# Nanobody substitutions at a helix and strand of an Lrp/AsnC regulator

The site on this target, an Lrp/AsnC family leucine-responsive transcriptional regulator from Thermomonospora, mixes nonpolar side chains with arginines and acidic residues across a helix, a strand and nearby loops. A binder must exclude water from the nonpolar surface without stranding charged or polar groups. All structures and binding outcomes here are predictions, and none has been tested experimentally.

Target sequence: MRAQIAVVDPAAAGRPLTMIVTVEIDRRGPQDPAALDRWLAAEPAVQQAWQVAGDADYTLVATARDAAGYRAFLRRLVAENPAVVRCRSGMVLETVKRGLAVPVEDD

Starting nanobody (VHH): QVQLQESGGGLVQPGGSLRLSCAASGSGFIVDYMGWYRQAPGKQREPVAISFSDGSTRYAEPVKGRFTISRDNAQNKVYLQMNSLKPEDTAVYYCWLFGESDWRASWGQGTQVTVSS

In silico complex, binder last:
């Protein structure tokens, strides 16, 4: 077991807006790739972040109070991380499943 | 896609001034974010001055009071007036545009600014 954490409903914490964000970066540019990783790890609006294979380079789960809060987050992301070349946003309309549990294999 | 072309860089003595210019073609500027970033040798590219679509501006602390960003929407240009230049300002300066409607970045090729005696 790596940690015990409370799983809080984002709406109850005053952050009812959840966004799925995809981020494309310029991998051939001069930026240290680790800089974006550190930024994402430290950013409170980012609940989860992964480097992914495919057309995008990162997938994020971000929370915000409202649309204005989400725009402010995007402004910080793109202004402070010049490696970012594009973002796409998907608003979560309904949470079907949200958790950290993984199945444990038995013999 | 927006194309960006910088000009106005060069060699200048400490305390001098330069005015950078960036011409954009393609999308309109009225709703897009525009700015200037810089990169010194061995350093990460960093924001210098940004003009947001609502007319607000942001400056990096080392340049506040010395640099001024401005826009000419009729000519699709953005400018960076750099006064009281210091050796620490030596870098390649890049014009940057971020499309608010499509959330896509565009970068210029950069213009060298060297501040040296």
């Amino acid at each position: 077991m790596r940690a015990q954490i409370a799983v809080v409903d984002p709406a109850a914490a005053g952050r009812p807006l959840t966004m799925i964000v995809t981020v494309e970066i310029d991998r051939r540019g001069p930026q240290d790739p680790a800089a974006l990783d550190r930024w994402l790890a430290a950013e409170p609006a980012v609940q989860q972040a992964w480097q992914v294979a495919g057309d995008a380079d990162y997938t994020l789960v971000a929370t915000a109070r409202d649309a204005a809060g989400y725009r402010a987050f995007l402004r910080r992301l793109v202004a402070e991380n010049p490696a970012v070349v594009r973002c796409r946003s998907g608003m979560v309309l309904e949470t079907v499943k949200r958790g950290l549990a993984v199945p444990v294999e038995d013999d | 896609q927006v194309q960006l072309q910088e000009s106005g860089g060069g060699l200048v003595q400490p305390g001098g001034s330069l005015r950078l210019s960036c011409a954009a073609s393609g999308s309109g500027f009225i709703v897009d974010y525009m700015g200037w970033y810089r990169q010194a040798p061995g350093k990460q590219r960093e924001p210098v001055a940004i003009s947001f679509s609502d007319g607000s501006t942001r400056y990096a602390e080392p340049v506040k009071g010395r640099f001024t960003i401005s826009r000419d929407n009729a000519q699709n240009k953005v400018y960076l007036q750099m006064n009281s230049l210091k050796p620490e300002d030596t870098a390649v300066y890049y014009c940057w545009l971020f499309g608010e409607s499509d959330w896509r970045a565009s970068w210029g090729q950069g213009t060298q600014v060297t501040v040296s005696s």

Residues are numbered sequentially along each chain, not by an antibody scheme. Every substitution is in the nanobody, and each mutant is compared with the baseline, the best design up to that point. The starting design has no reliably predicted binding mode.

Mutant 1. Y33W, in CDR1, gives a predicted gain. The nanobody now takes a defined position, with W33 against R75 and V78 of the target helix. The larger indole ring probably covers the valine and the hydrocarbon part of the arginine better than tyrosine can. This mutant becomes the baseline.

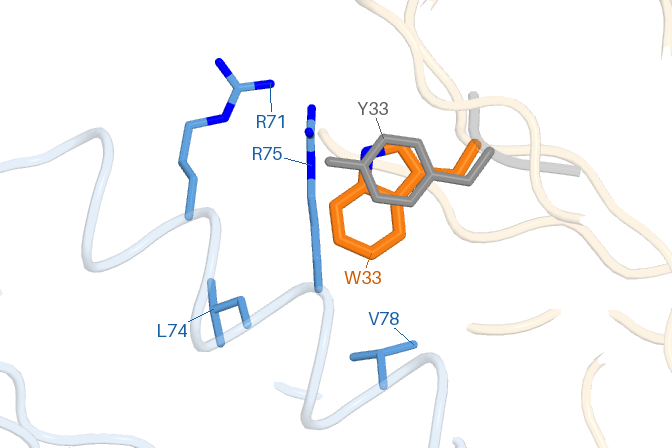
Y33W near target R71, L74, R75 and V78, with the old side chain gray, the new one orange and target residues blue. Only one of the repeated predictions is pictured each time, with dashes for its possible hydrogen bonds; the discussion ignores those that don't recur across predictions.

Mutant 2. F52A, in CDR2, causes a large predicted loss. F52 rests against target R75, whereas the alanine mutant cannot be placed reliably. A methyl group presumably offers the arginine too little surface. F52 stays.

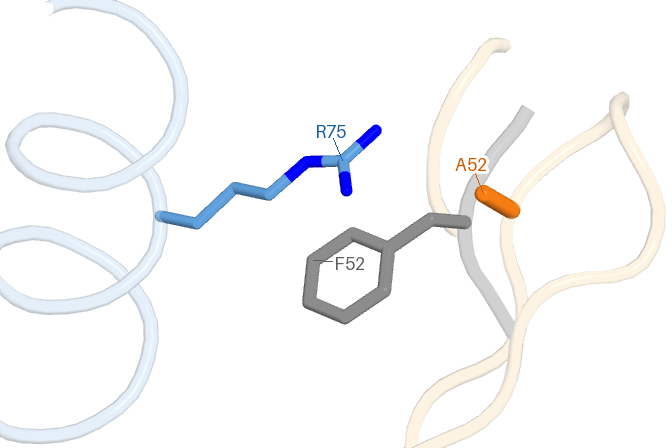
F52A, overlaid on the baseline complex, beside target R75.

Mutant 3. With F98V, in CDR3, computed binding goes down sharply. The baseline phenylalanine touches target V78, and with valine the binding mode becomes uncertain. Valine is also nonpolar but may be too short to fill the space, so it is not retained.

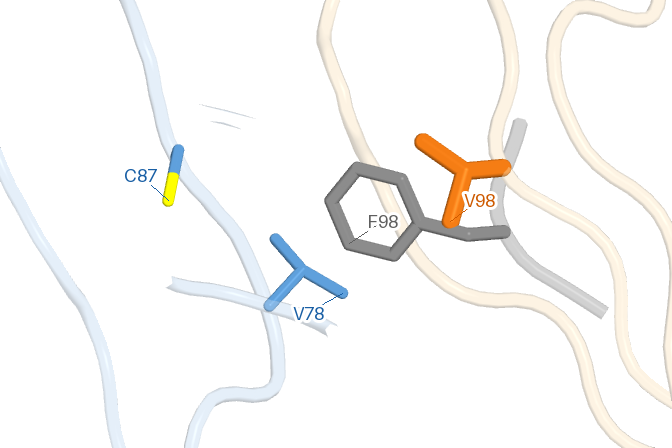
F98V beside target V78 and C87.

Mutant 4. F98I is strongly disfavored by the calculation. Isoleucine adds a carbon relative to valine, yet no dependable complex emerges. A branched aliphatic chain appears to be a poor replacement for the flat ring against target V78, and the baseline is unchanged.

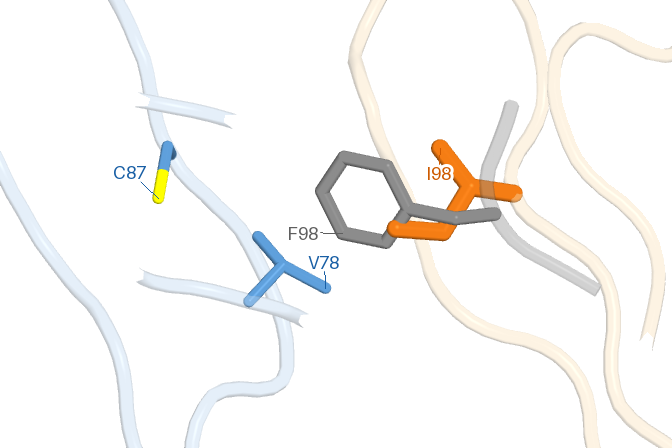
F98I with target V78 and C87.

Mutant 5. A105G, in CDR3, is computed to be highly unfavorable. A105 lies against target V85 and shares a backbone hydrogen bond with it, while the glycine mutant has no settled position. Glycine could still form that bond, so the likely costs are the missing methyl group and a looser backbone. Alanine is kept.

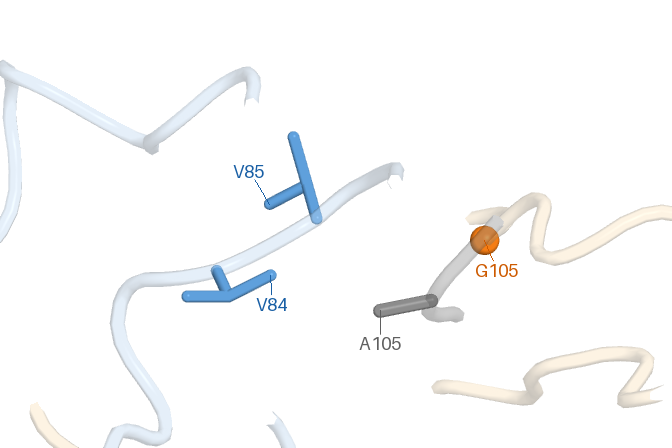
A105G near target V84 and V85.

Mutant 6. F98M brings a large predicted loss and is discarded. Methionine is longer and more adaptable than valine or isoleucine, but it too leaves the complex poorly defined. Nonpolar character and reach apparently do not reproduce what the ring provides at target V78.

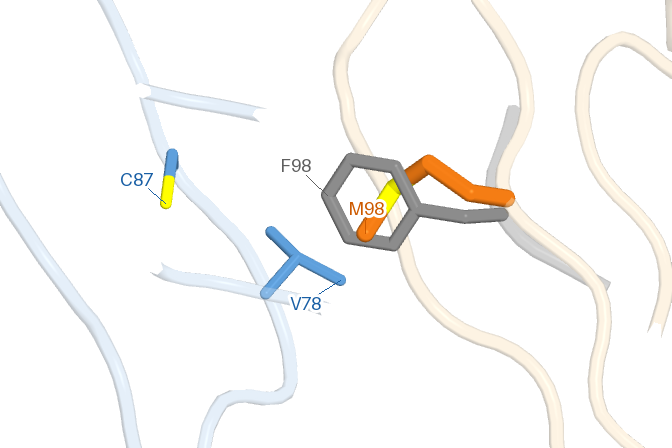
F98M alongside target V78 and C87.

Mutant 7. Computed binding goes down steeply with F98D, and no trustworthy placement remains. The substitution removes the ring that meets target V78 and introduces a carboxylate, which is probably costly to desolvate beside a valine. The baseline keeps F98.

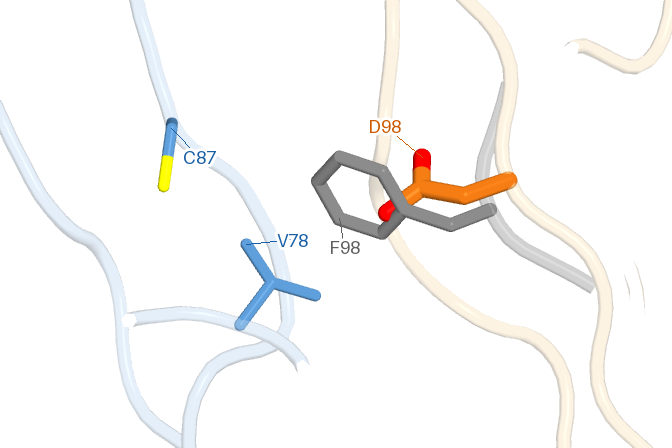
F98D, superimposed on the baseline complex, near target V78 and C87.

Mutant 8. F52Q is computed to be strongly unfavorable. The phenyl contact with target R75 is gone, and the nanobody's position is unresolved. Glutamine can accept a hydrogen bond from arginine, but this seems not to compensate for losing a broad aromatic face. F52 is retained.

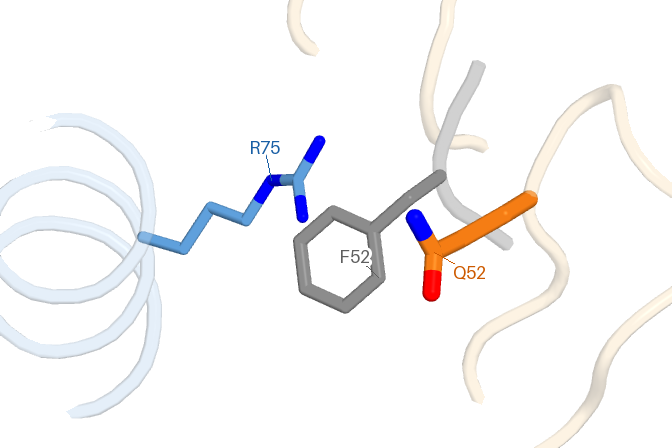
F52Q next to target R75.

Mutant 9. The calculation heavily disfavors F52I, which is also dropped. Isoleucine preserves nonpolar bulk but gives no reliable complex. Together with the alanine and glutamine mutants, this suggests that target R75 prefers an aromatic neighbor, possibly through a cation–π interaction.

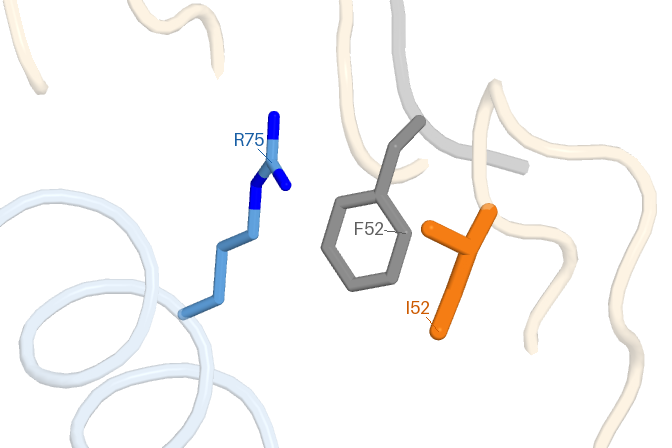
F52I with target R75.

Mutant 10. F98W produces a predicted gain. Whereas phenylalanine touches only target V78, tryptophan keeps that contact and extends to V84, V85, R86 and C87, bridging the helix and the strand. Across the residues tried here, a large, flat aromatic side chain appears to be what the space suits. W98 joins W33 in the baseline.

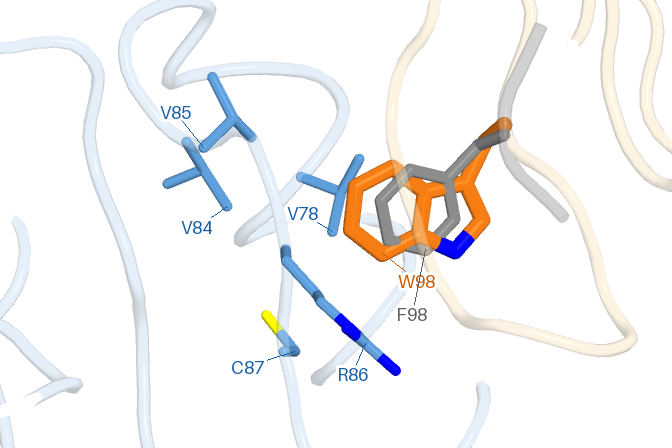
F98W among target V78, V84, V85, R86 and C87.

Mutant 11. R58K, in CDR2, leaves computed binding essentially unchanged. Arginine both lies against target E80 and forms a salt bridge with it, and lysine keeps only the salt bridge. The additional packing therefore seems to matter little. With no clear advantage to lysine, R58 stays.

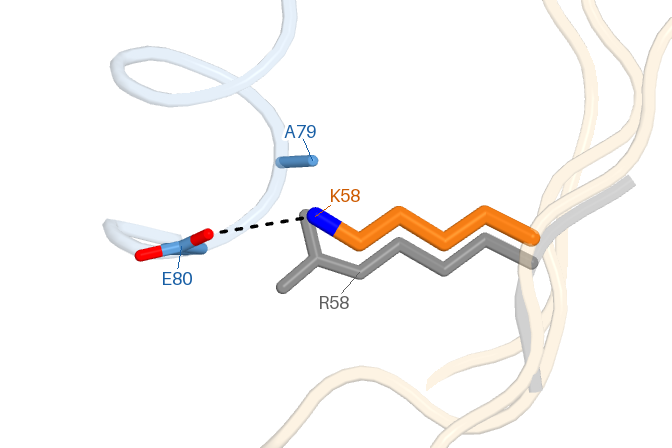
R58K near target A79 and E80.

Mutant 12. D54R, in CDR2, results in a predicted loss. D54 forms a salt bridge with target R75, whereas R54 makes no persistent contact with the target. The charge reversal removes an attraction and may add repulsion, which would account for the result. Aspartate is kept.

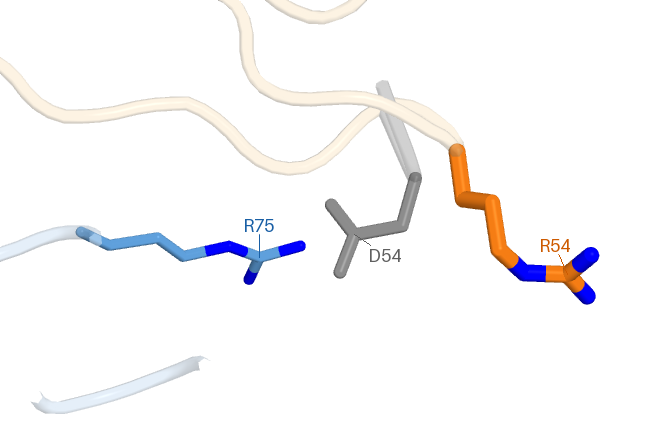
D54R beside target R75.

Mutant 13. R104A, in CDR3, is disfavored by the calculation. R104 lies against target R86, with its charge near those of target R86 and R88. Alanine removes this apparent repulsion and still touches R86, but the contact between framework Q39 and target P30 disappears. The long side chain may help set the nanobody's orientation, although the local contacts do not explain the loss. R104 remains.

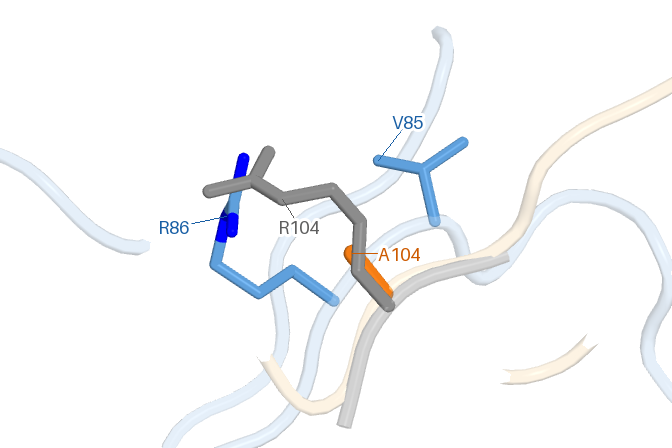
R104A with target V85 and R86.

Mutant 14. A105Q leads to a large predicted loss and is not adopted. The alanine's packing and backbone hydrogen bond with target V85 give way to an uncertain binding mode. Glutamine may be too bulky or polar where the backbones meet. Since glycine also fares poorly, the position seems to suit a small side chain better than either a long one or none.

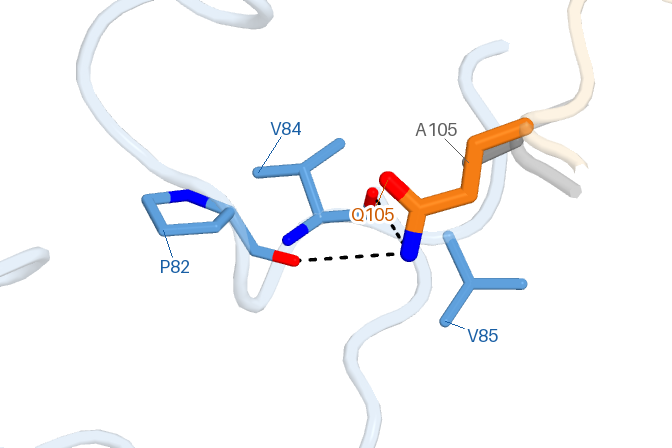
A105Q near target P82, V84 and V85.

Mutant 15. With D32S, in CDR1, computed binding goes up. Neither aspartate nor serine at this nanobody position contacts the target consistently, so the contacts offer no explanation. An indirect effect on the loop carrying W33 is one possibility. S32 enters the baseline.

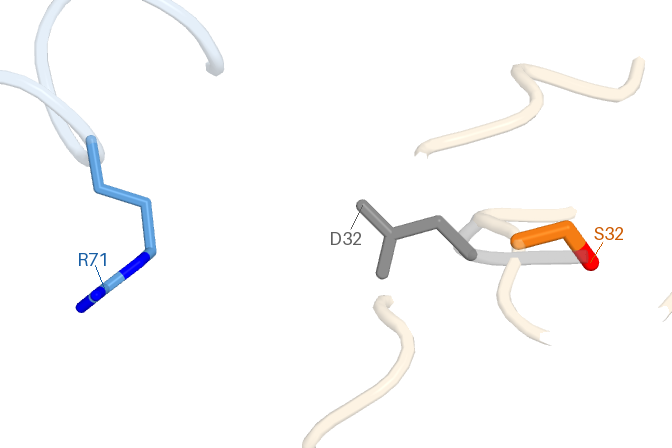
Nanobody D32S with target R71.

Mutant 16. W103G, in CDR3, is favored by the calculation. W103 touches target L74 and forms a backbone hydrogen bond with target C87, and glycine gives up the former while keeping the latter. Removing the bulky ring may let CDR3 settle more easily along the strand, though the contacts do not establish this. G103 is carried forward.

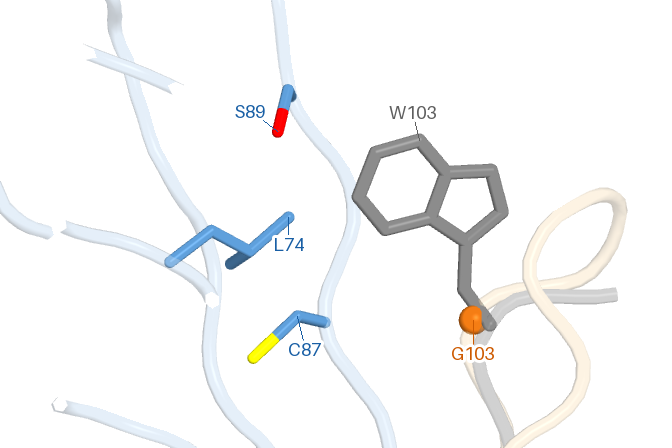
W103G near target L74, C87 and S89.

The best design overall is Y33W+F98W+D32S+W103G. It shows a large predicted gain over the starting design, and its interface is modelled with confidence.

Final nanobody: QVQLQESGGGLVQPGGSLRLSCAASGSGFIVSWMGWYRQAPGKQREPVAISFSDGSTRYAEPVKGRFTISRDNAQNKVYLQMNSLKPEDTAVYYCWLWGESDGRASWGQGTQVTVSS

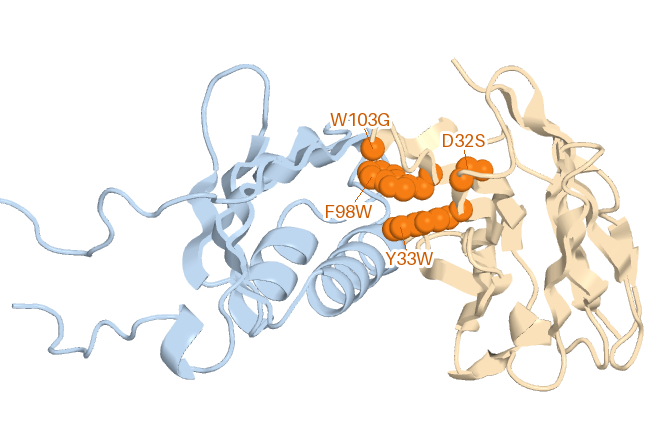
The final complex, with the target pale blue, the nanobody pale orange and side chains that differ from the start shown as orange spheres.

On the target helix, the predictions favor aromatic side chains around R75 and V78. The nanobody supplies W33 against both, F52 against R75, and W98 reaching from V78 to the strand. They also favor complementary charges, with nanobody D54 opposite target R75. At position 58, arginine and lysine pair with target E80 about equally well.

Along the target strand, the favored design makes backbone hydrogen bonds from G103 to target C87 and from A105 to target V85, with R104 between them despite the nearby positive charge. Serine is preferred to aspartate at nanobody position 32, for reasons that remain unclear. Further contacts are modelled but untested by substitution: nanobody S56, I50 and W96 meet target R75, A79 and V78, respectively, framework Y37 and W107 meet target P82, and framework Q39, Q44 and R45 meet the target loop from P30 to D32.

The predictions argue against nonaromatic residues at nanobody positions 52 and 98, arginine at 54, tryptophan at 103, alanine at 104, and glycine or glutamine at 105.